A binder for this site on ferrous iron transport protein A, from the TACK group, has to satisfy backbone, hydrocarbon and charge within a small area. The target presents a strand edge with free hydrogen-bonding groups, and beside it a nonpolar patch between helices, bordered by arginine, glutamate and lysine.

Target sequence: MGRRQHKGVRRHHRRRIDNAVPLTSISEGEKATVVCAIGGRGLVRRLAEMGLTPGTKIKVLRKGILGGPVEIEVRGVSLALGHGVASKVFVKTRNAAEANE

Starting minibinder, 83 residues: MKAELYSNKKPVAVMEEGKDSPELPVPFDEDSFLEVYIPKIRTTFLFDYDDVGRTYDLNGVMIIIKQDKNGKIIVDVVPDPSQ

Predicted starting complex, target first:
């Protein structure tokens, strides 16, 4: 049974995150700026409490292979995110900003 | 090794290598998330429902996230044997 539904199309989100990528796509050692987190209110609130708010700078410290966790540094503290959570955090990199020039 | 599990910043379990992982007291669904603090590597690990069924290697620690037939989450934290 193939999954080919278009329920993932967000009618109002694509403009706000067109220049942002999921945290899972950022390489080890790269710095990025948080754009938003998309998910349940509780998760988004907890991420914000840990410093993952729009405009906050983070650095990817380590990544697991093949969809593994993403470990970041935010406000001087190390935080590891499961791949599911990391895929809901959207960021801009300095390199992505330059590439869009 | 040990790990401390939190739901909404409230401690809900302690997991230890070599001991049966406790049953978590909170329901876990697509809006849920949990935190695991691993003192050995001084790391907080945050995961949600989309991470259930995965085995993660985090800095030499293997984290296994399972859900039993009743919907309860079981989290095992053990040393990564490949490390």
């Amino acid at each position: 049974m193939g999954r080919r539904q278009h329920k993932g199309v967000r009618r109002h989100h694509r403009r706000r995150i067109d220049n942002a990528v999921p945290l899972t796509s950022i390489s080890e050692g790269e710095k990025a700026t948080v754009v938003c987190a998309i998910g349940g209110r509780g998760l988004v609130r907890r991420l914000a409490e840990m410093g993952l708010t729009p405009g906050t700078k983070i650095k990817v410290l380590r990544k697991g292979i093949l969809g593994g966790p993403v470990e970041i540094e935010v406000r001087g503290v190390s935080l590891a995110l499961g791949h599911g959570v990391a895929s809901k955090v959207f960021v801009k990199t300095r390199n992505a900003a330059e590439a869009n020039e | 090794m040990k790990a401390e599990l939190y739901s909404n910043k409230k401690p809900v379990a302690v997991m230890e290598e070599g001991k049966d992982s406790p049953e978590l007291p909170v329901p876990f669904d697509e809006d849920s998330f949990l935190e695991v603090y691993i003192p050995k590597i001084r790391t907080t690990f945050l995961f949600d429902y989309d991470d259930v069924g995965r085995t993660y290697d985090l800095n030499g620690v293997m984290i296994i996230i399972k859900q039993d037939k009743n919907g309860k989450i079981i989290v095992d934290v053990v040393p990564d044997p490949s490390q």

Every structure and outcome here is computed; none is measured.

In the starting model, binder residues 44 to 46 run along the target's strand, making backbone hydrogen bonds to its Ala80 and Gly82. On one side, the binder's Lys9, Phe33 and Glu35 meet the target helix carrying Arg46. On the other, an acidic binder loop meets the target helix beginning at His83. Each round is built on, and compared with, the working design, meaning the best so far.

Round 1 is Asp51Asn. The binder's Asp51, in the acidic loop, rests against target Gly82 and hydrogen-bonds to the backbone of His83 and Gly84. Relative to the working design, predicted binding deteriorates sharply. Asparagine only grazes those residues, and binder Tyr56 loses its hold on target Gly82 and His83. A carboxylate suits the exposed amides and partial positive charge at the start of a helix, and a neutral amide is probably a poor substitute in this loop.

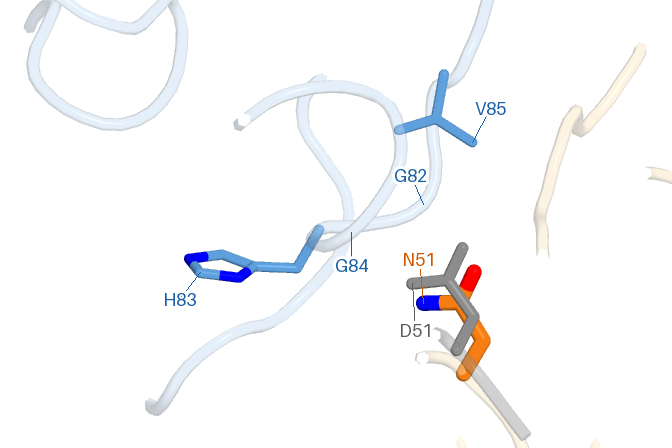
Asp51Asn, with the old side chain in gray, the new one in orange, and target Gly82, His83, Gly84 and Val85 in blue. Dashes in these pictures mark polar contacts in a single prediction; the text counts only contacts that most of the models share.

Round 2, Lys9Asp, reverses a charge in a binder loop. The lysine forms a salt bridge with target Glu49 while lying against the like-charged Arg46. The calculations indicate that the replacement is roughly neutral toward complex formation, so lysine stays. Aspartate gives up both contacts and sits near Glu49. With opposite target charges side by side, either sign presumably meets some repulsion.

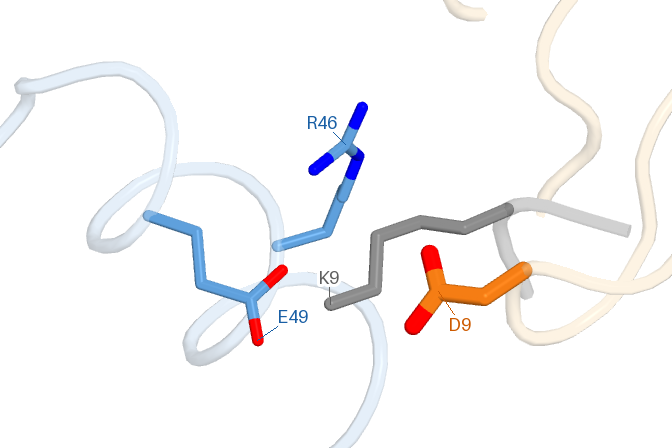
Lys9Asp beside target Arg46 and Glu49.

Round 3 is Asp48Phe, in the acidic loop, where the aspartate touches target Val85 and pairs with Lys88. What this does to modelled binding is weaken it greatly. The ring contacts target Leu43 and Lys88, but the salt bridge is gone, and binder Phe33 loses contact with that same leucine. A rigid ring may disturb the neighboring packing while offering too little in exchange for the charge.

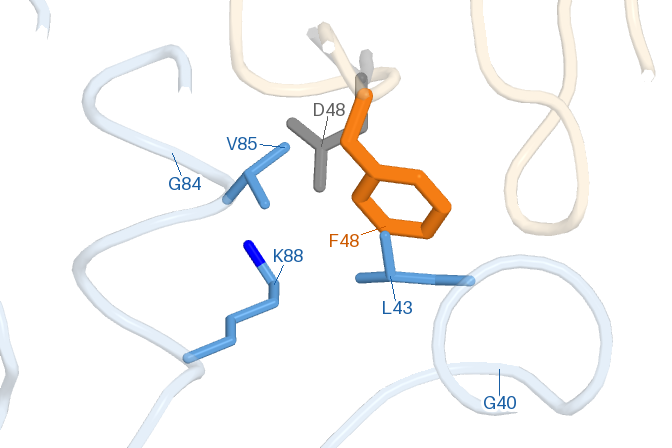
Asp48Phe among target Leu43, Gly84, Val85 and Lys88.

Round 4, Leu5Val, shortens a residue in the binder's first strand that has no lasting contact with the target. With valine in place, the binder is predicted to roughly match the working design, and the replacement is not kept. Valine does not engage the target either, and the small shifts in packing elsewhere seem to cancel.

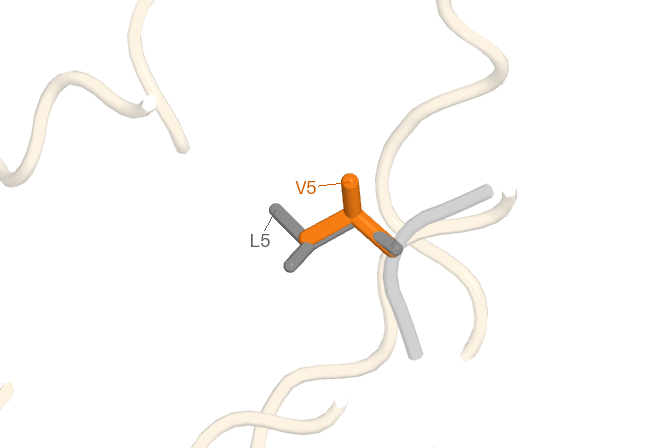
Leu5Val, with no target residue near enough to draw.

Round 5 is Thr43Leu/Asp57Arg. Binder Thr43, on the pairing strand, only brushes target Glu71, Ser78 and Ala80, and Asp57, on the next strand, brushes target Pro69. Predicted binding rises, and this becomes the working design. The new leucine settles against target Ala80, which binder Leu58 relinquishes, while the arginine merely skims Gly64 and Pro69. Better nonpolar cover of the target's strand is a plausible cause, though neither replacement is tested alone.

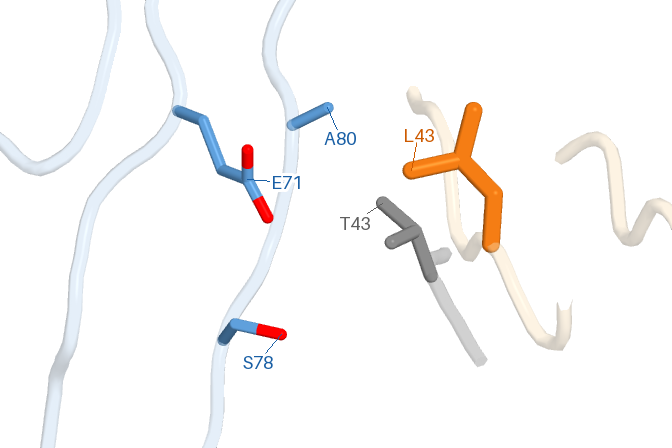
Thr43Leu facing target Glu71, Ser78 and Ala80.

Round 6, Phe45Leu, alters the middle of the pairing strand, where the ring lies over target Ala80, Leu81 and Gly82. In the models, the variant behaves much like the working design, and phenylalanine is retained. Leucine still covers Ala80 and Leu81, suggesting that a sizeable aliphatic side chain can do the ring's job.

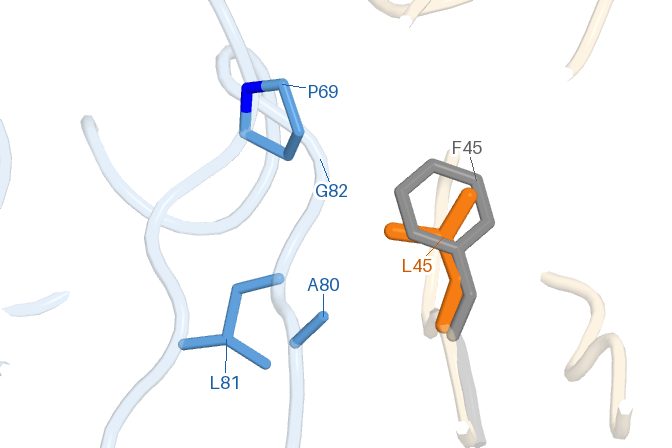
Phe45Leu with target Pro69, Ala80, Leu81 and Gly82.

Round 7 applies Asp51Asn to the design now carrying Thr43Leu/Asp57Arg. The aspartate still touches target Gly82 and bonds to the backbone of His83 and Gly84. Computed binding again deteriorates severely. Asparagine stays against Gly82 but makes neither hydrogen bond, and binder Tyr56 loosens as before. Similar shape is apparently not enough to preserve this polar interaction.

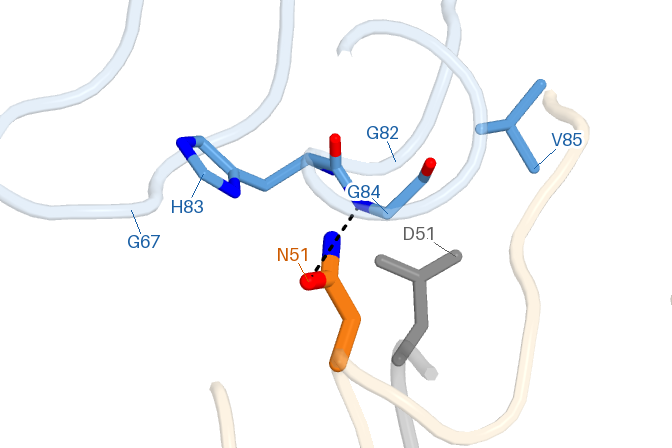
Asp51Asn near target Gly67, Gly82, His83 and Gly84.

Round 8 is Leu46Tyr. From the pairing strand, this leucine reaches target Leu47, Met50 and Leu81, while its backbone bonds to Ala80 and Gly82. The calculations indicate that tyrosine strongly disfavors complex formation. The backbone bonds survive, but contact with target Leu47 goes, binder Phe33 shifts, and binder Lys9 loses its salt bridge. The nonpolar pocket probably cannot take a longer, hydroxyl-tipped ring without disrupting its surroundings.

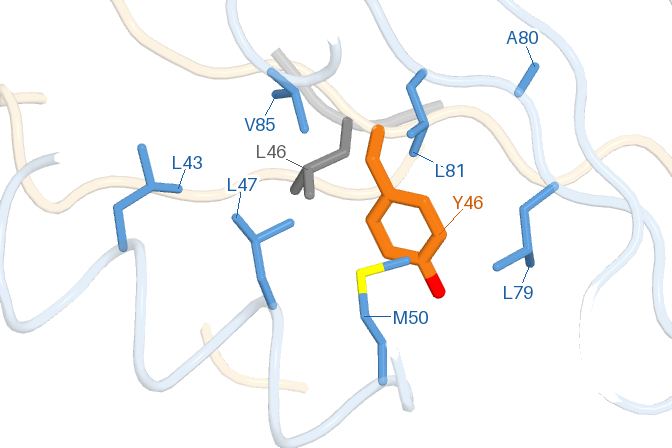
Leu46Tyr among target Leu43, Leu47, Met50, Leu81 and Val85.

Round 9 is Phe45Gly/Leu58His. Binder Phe45 covers target Ala80 through Gly82, and Leu58, on the next strand, touches target Pro69. The predicted effect is to weaken binding greatly. Glycine scarcely reaches Ala80, whereas histidine keeps Pro69 and hydrogen-bonds to target Glu71. I suspect the glycine, which removes packing and makes a strand more flexible, but the two effects are not separated.

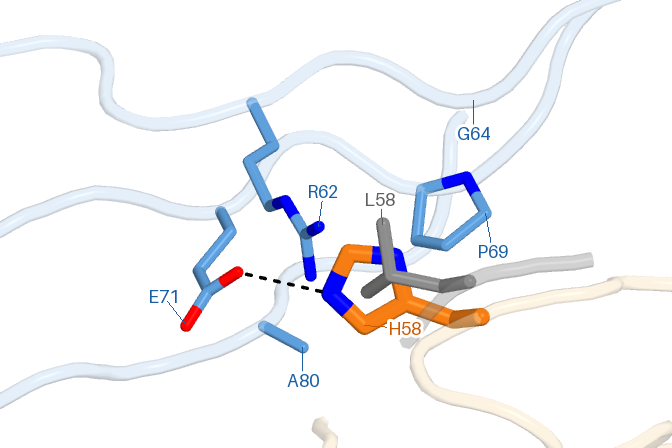
Leu58His with target Arg62, Pro69 and Glu71.

Round 10 is Glu35Trp/Asp51His. Glu35, on the binder's third strand, forms a salt bridge with target Arg46, and Asp51 bonds to the backbone of target His83 and Gly84. With both replacements in place, the binder is expected to fall far short of the working design. The model cannot place it reliably, so there are no new contacts to interpret. Losing polar anchors on both flanks could be responsible, as could the added bulk.

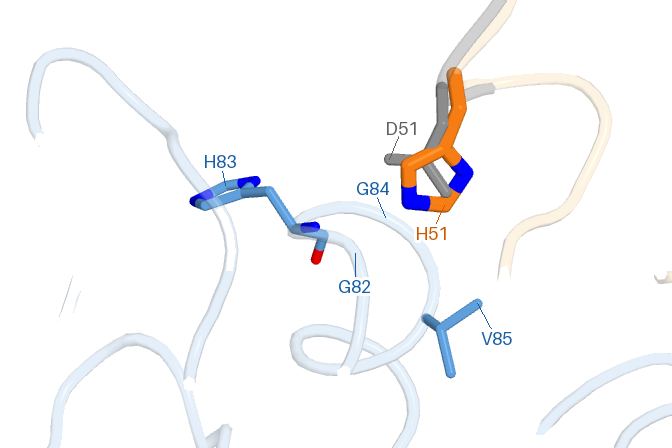
Asp51His with target Gly82, His83, Gly84 and Val85.

Round 11 is Phe33Lys/Tyr56Arg. Phe33, in a binder loop, lies against target Gly42, Leu43 and Arg46. Tyr56, on the fifth strand, touches target Gly68, Pro69, Gly82 and His83, and bonds to the His83 backbone. Predicted binding drops steeply, again without a trustworthy bound arrangement. Lysine may be poorly suited to a nonpolar spot beside target Arg46, but either replacement could be at fault.

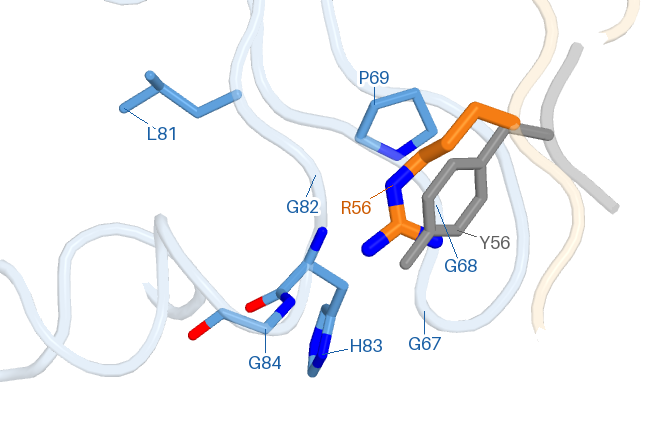
Tyr56Arg, laid onto the earlier design's pose, with target Gly68, Pro69, Gly82 and His83.

Round 12, Leu58Tyr, enlarges the binder residue resting on target Pro69. The variant behaves computationally as a near equivalent of the working design, so leucine stays. Tyrosine adds contacts with target Arg62 and Gly64 and a hydrogen bond to Glu71. Meanwhile binder Asn59 loses its bond to Arg62 and binder Phe45 loses some packing, which may offset the gains.

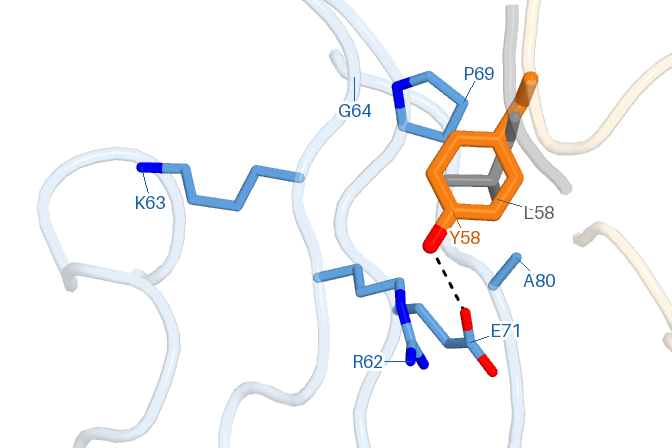
Leu58Tyr with target Arg62, Gly64, Pro69 and Glu71.

Round 13, Asp48Met/Asp51Tyr, changes both the binder residue paired with target Lys88 and the one bonded to the backbone of His83 and Gly84. Predicted binding persists about unchanged, and the pair is not carried forward. Methionine lies along target Gly84, Val85 and Lys88, tyrosine finds no stable contact, and binder Asp50 loses its salt bridge to Lys88. Elsewhere, binder Asp31 gains hydrogen bonds to the backbone of target Arg41 and Gly42. Asp51 is thus dispensable in this setting, perhaps because the new contacts compensate.

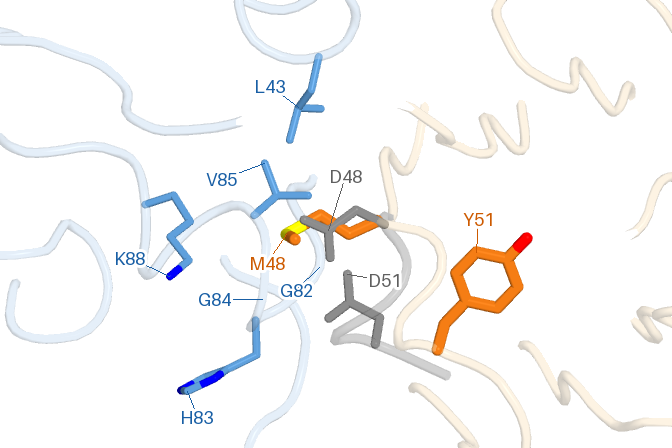
Asp48Met/Asp51Tyr with target Gly82, His83, Gly84, Val85 and Lys88.

Round 14 is Tyr56Ala, at the binder ring that spans target Gly68, Pro69, Gly82 and His83 and bonds to the His83 backbone. The calculations indicate that alanine favors complex formation, and it joins the working design. It touches only Pro69, while binder Leu43 gains contacts with target Glu71, Ser78 and Leu79. The local contacts do not explain the improvement, though a smaller residue might let the strands seat better. The result also suggests that loosening Tyr56 is not the main cost of Asp51Asn.

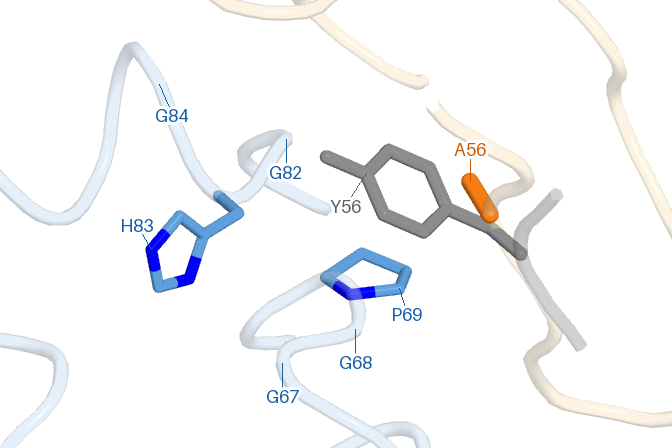
Tyr56Ala with target Gly68, Pro69, Gly82 and His83.

Round 15 is Phe47Tyr/Ala56Gln. Binder Phe47, on the pairing strand, touches target Gly82, and Ala56 touches target Pro69. The pair leaves predicted binding about as it is and is not adopted. Tyrosine keeps the Gly82 contact, while glutamine reaches Gly82 and His83 and restores the bond to the His83 backbone. That bond seems to bring little net benefit, perhaps because water serves equally well.

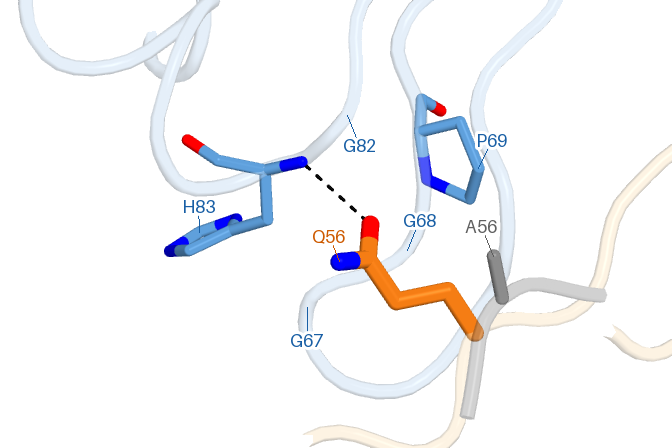
Ala56Gln with target Pro69, Gly82 and His83.

Round 16 is Ser7Val/Asp48Met. Ser7, in the binder's first strand, makes no persistent target contact; Asp48 now touches target Leu43 and Val85 and pairs with Lys88. Predicted binding rises, and both replacements are kept. Valine likewise has no regular partner on the target, while methionine lies against its Leu43, Gly84, Val85 and Lys88, this time with binder Asp51 intact. A flexible nonpolar chain probably fits this surface better than the rigid phenylalanine does. Still, valine favors strands and could contribute through the binder's fold.

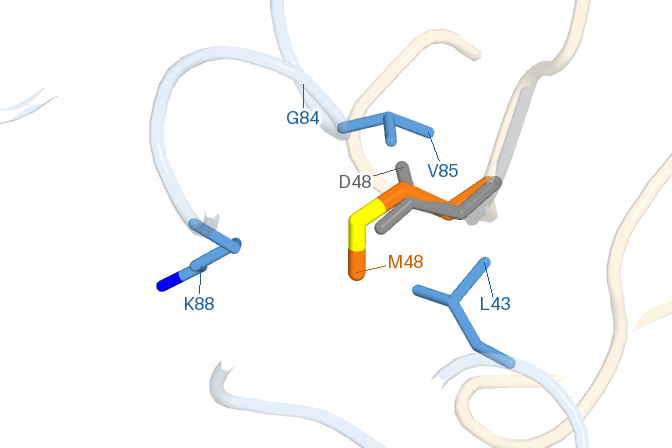
Asp48Met with target Leu43, Gly84, Val85 and Lys88.

The best design of the series carries Ser7Val/Thr43Leu/Asp48Met/Tyr56Ala/Asp57Arg. Its interface is modelled with confidence, and it is predicted to bind far better than the start.

Its sequence: MKAELYVNKKPVAVMEEGKDSPELPVPFDEDSFLEVYIPKIRLTFLFMYDDVGRTARLNGVMIIIKQDKNGKIIVDVVPDPSQ

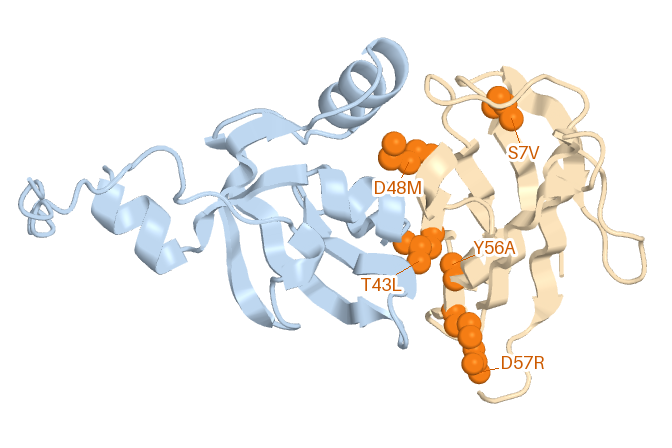
The whole final complex, with the target in pale blue, the binder in pale orange, and side chains that differ from the start as orange spheres.

The predictions favor a binder whose Thr44 and Leu46 pair through their backbones with the target's edge at Ala80 and Gly82, surrounded by nonpolar side chains of suitable size. On the binder, that means leucine at 46 for the pocket, phenylalanine or leucine at 45, and, on the evidence of paired replacements, leucine at 43 and methionine at 48. They favor aspartate at 51, facing the start of the target's helix, and alanine over tyrosine at 56. Binder Phe33 and Glu35 are sensible to keep against the target's Arg46 helix, though neither is varied alone.

The models argue against tyrosine at 46, phenylalanine at 48, asparagine at 51 and, less certainly, glycine at 45. Extra hydrogen bonds from 56 or 58 and a charge reversal at 9 bring no predicted gain. This target appears to want a well-seated strand, nonpolar groups that fit without crowding, and a carboxylate at the start of its helix.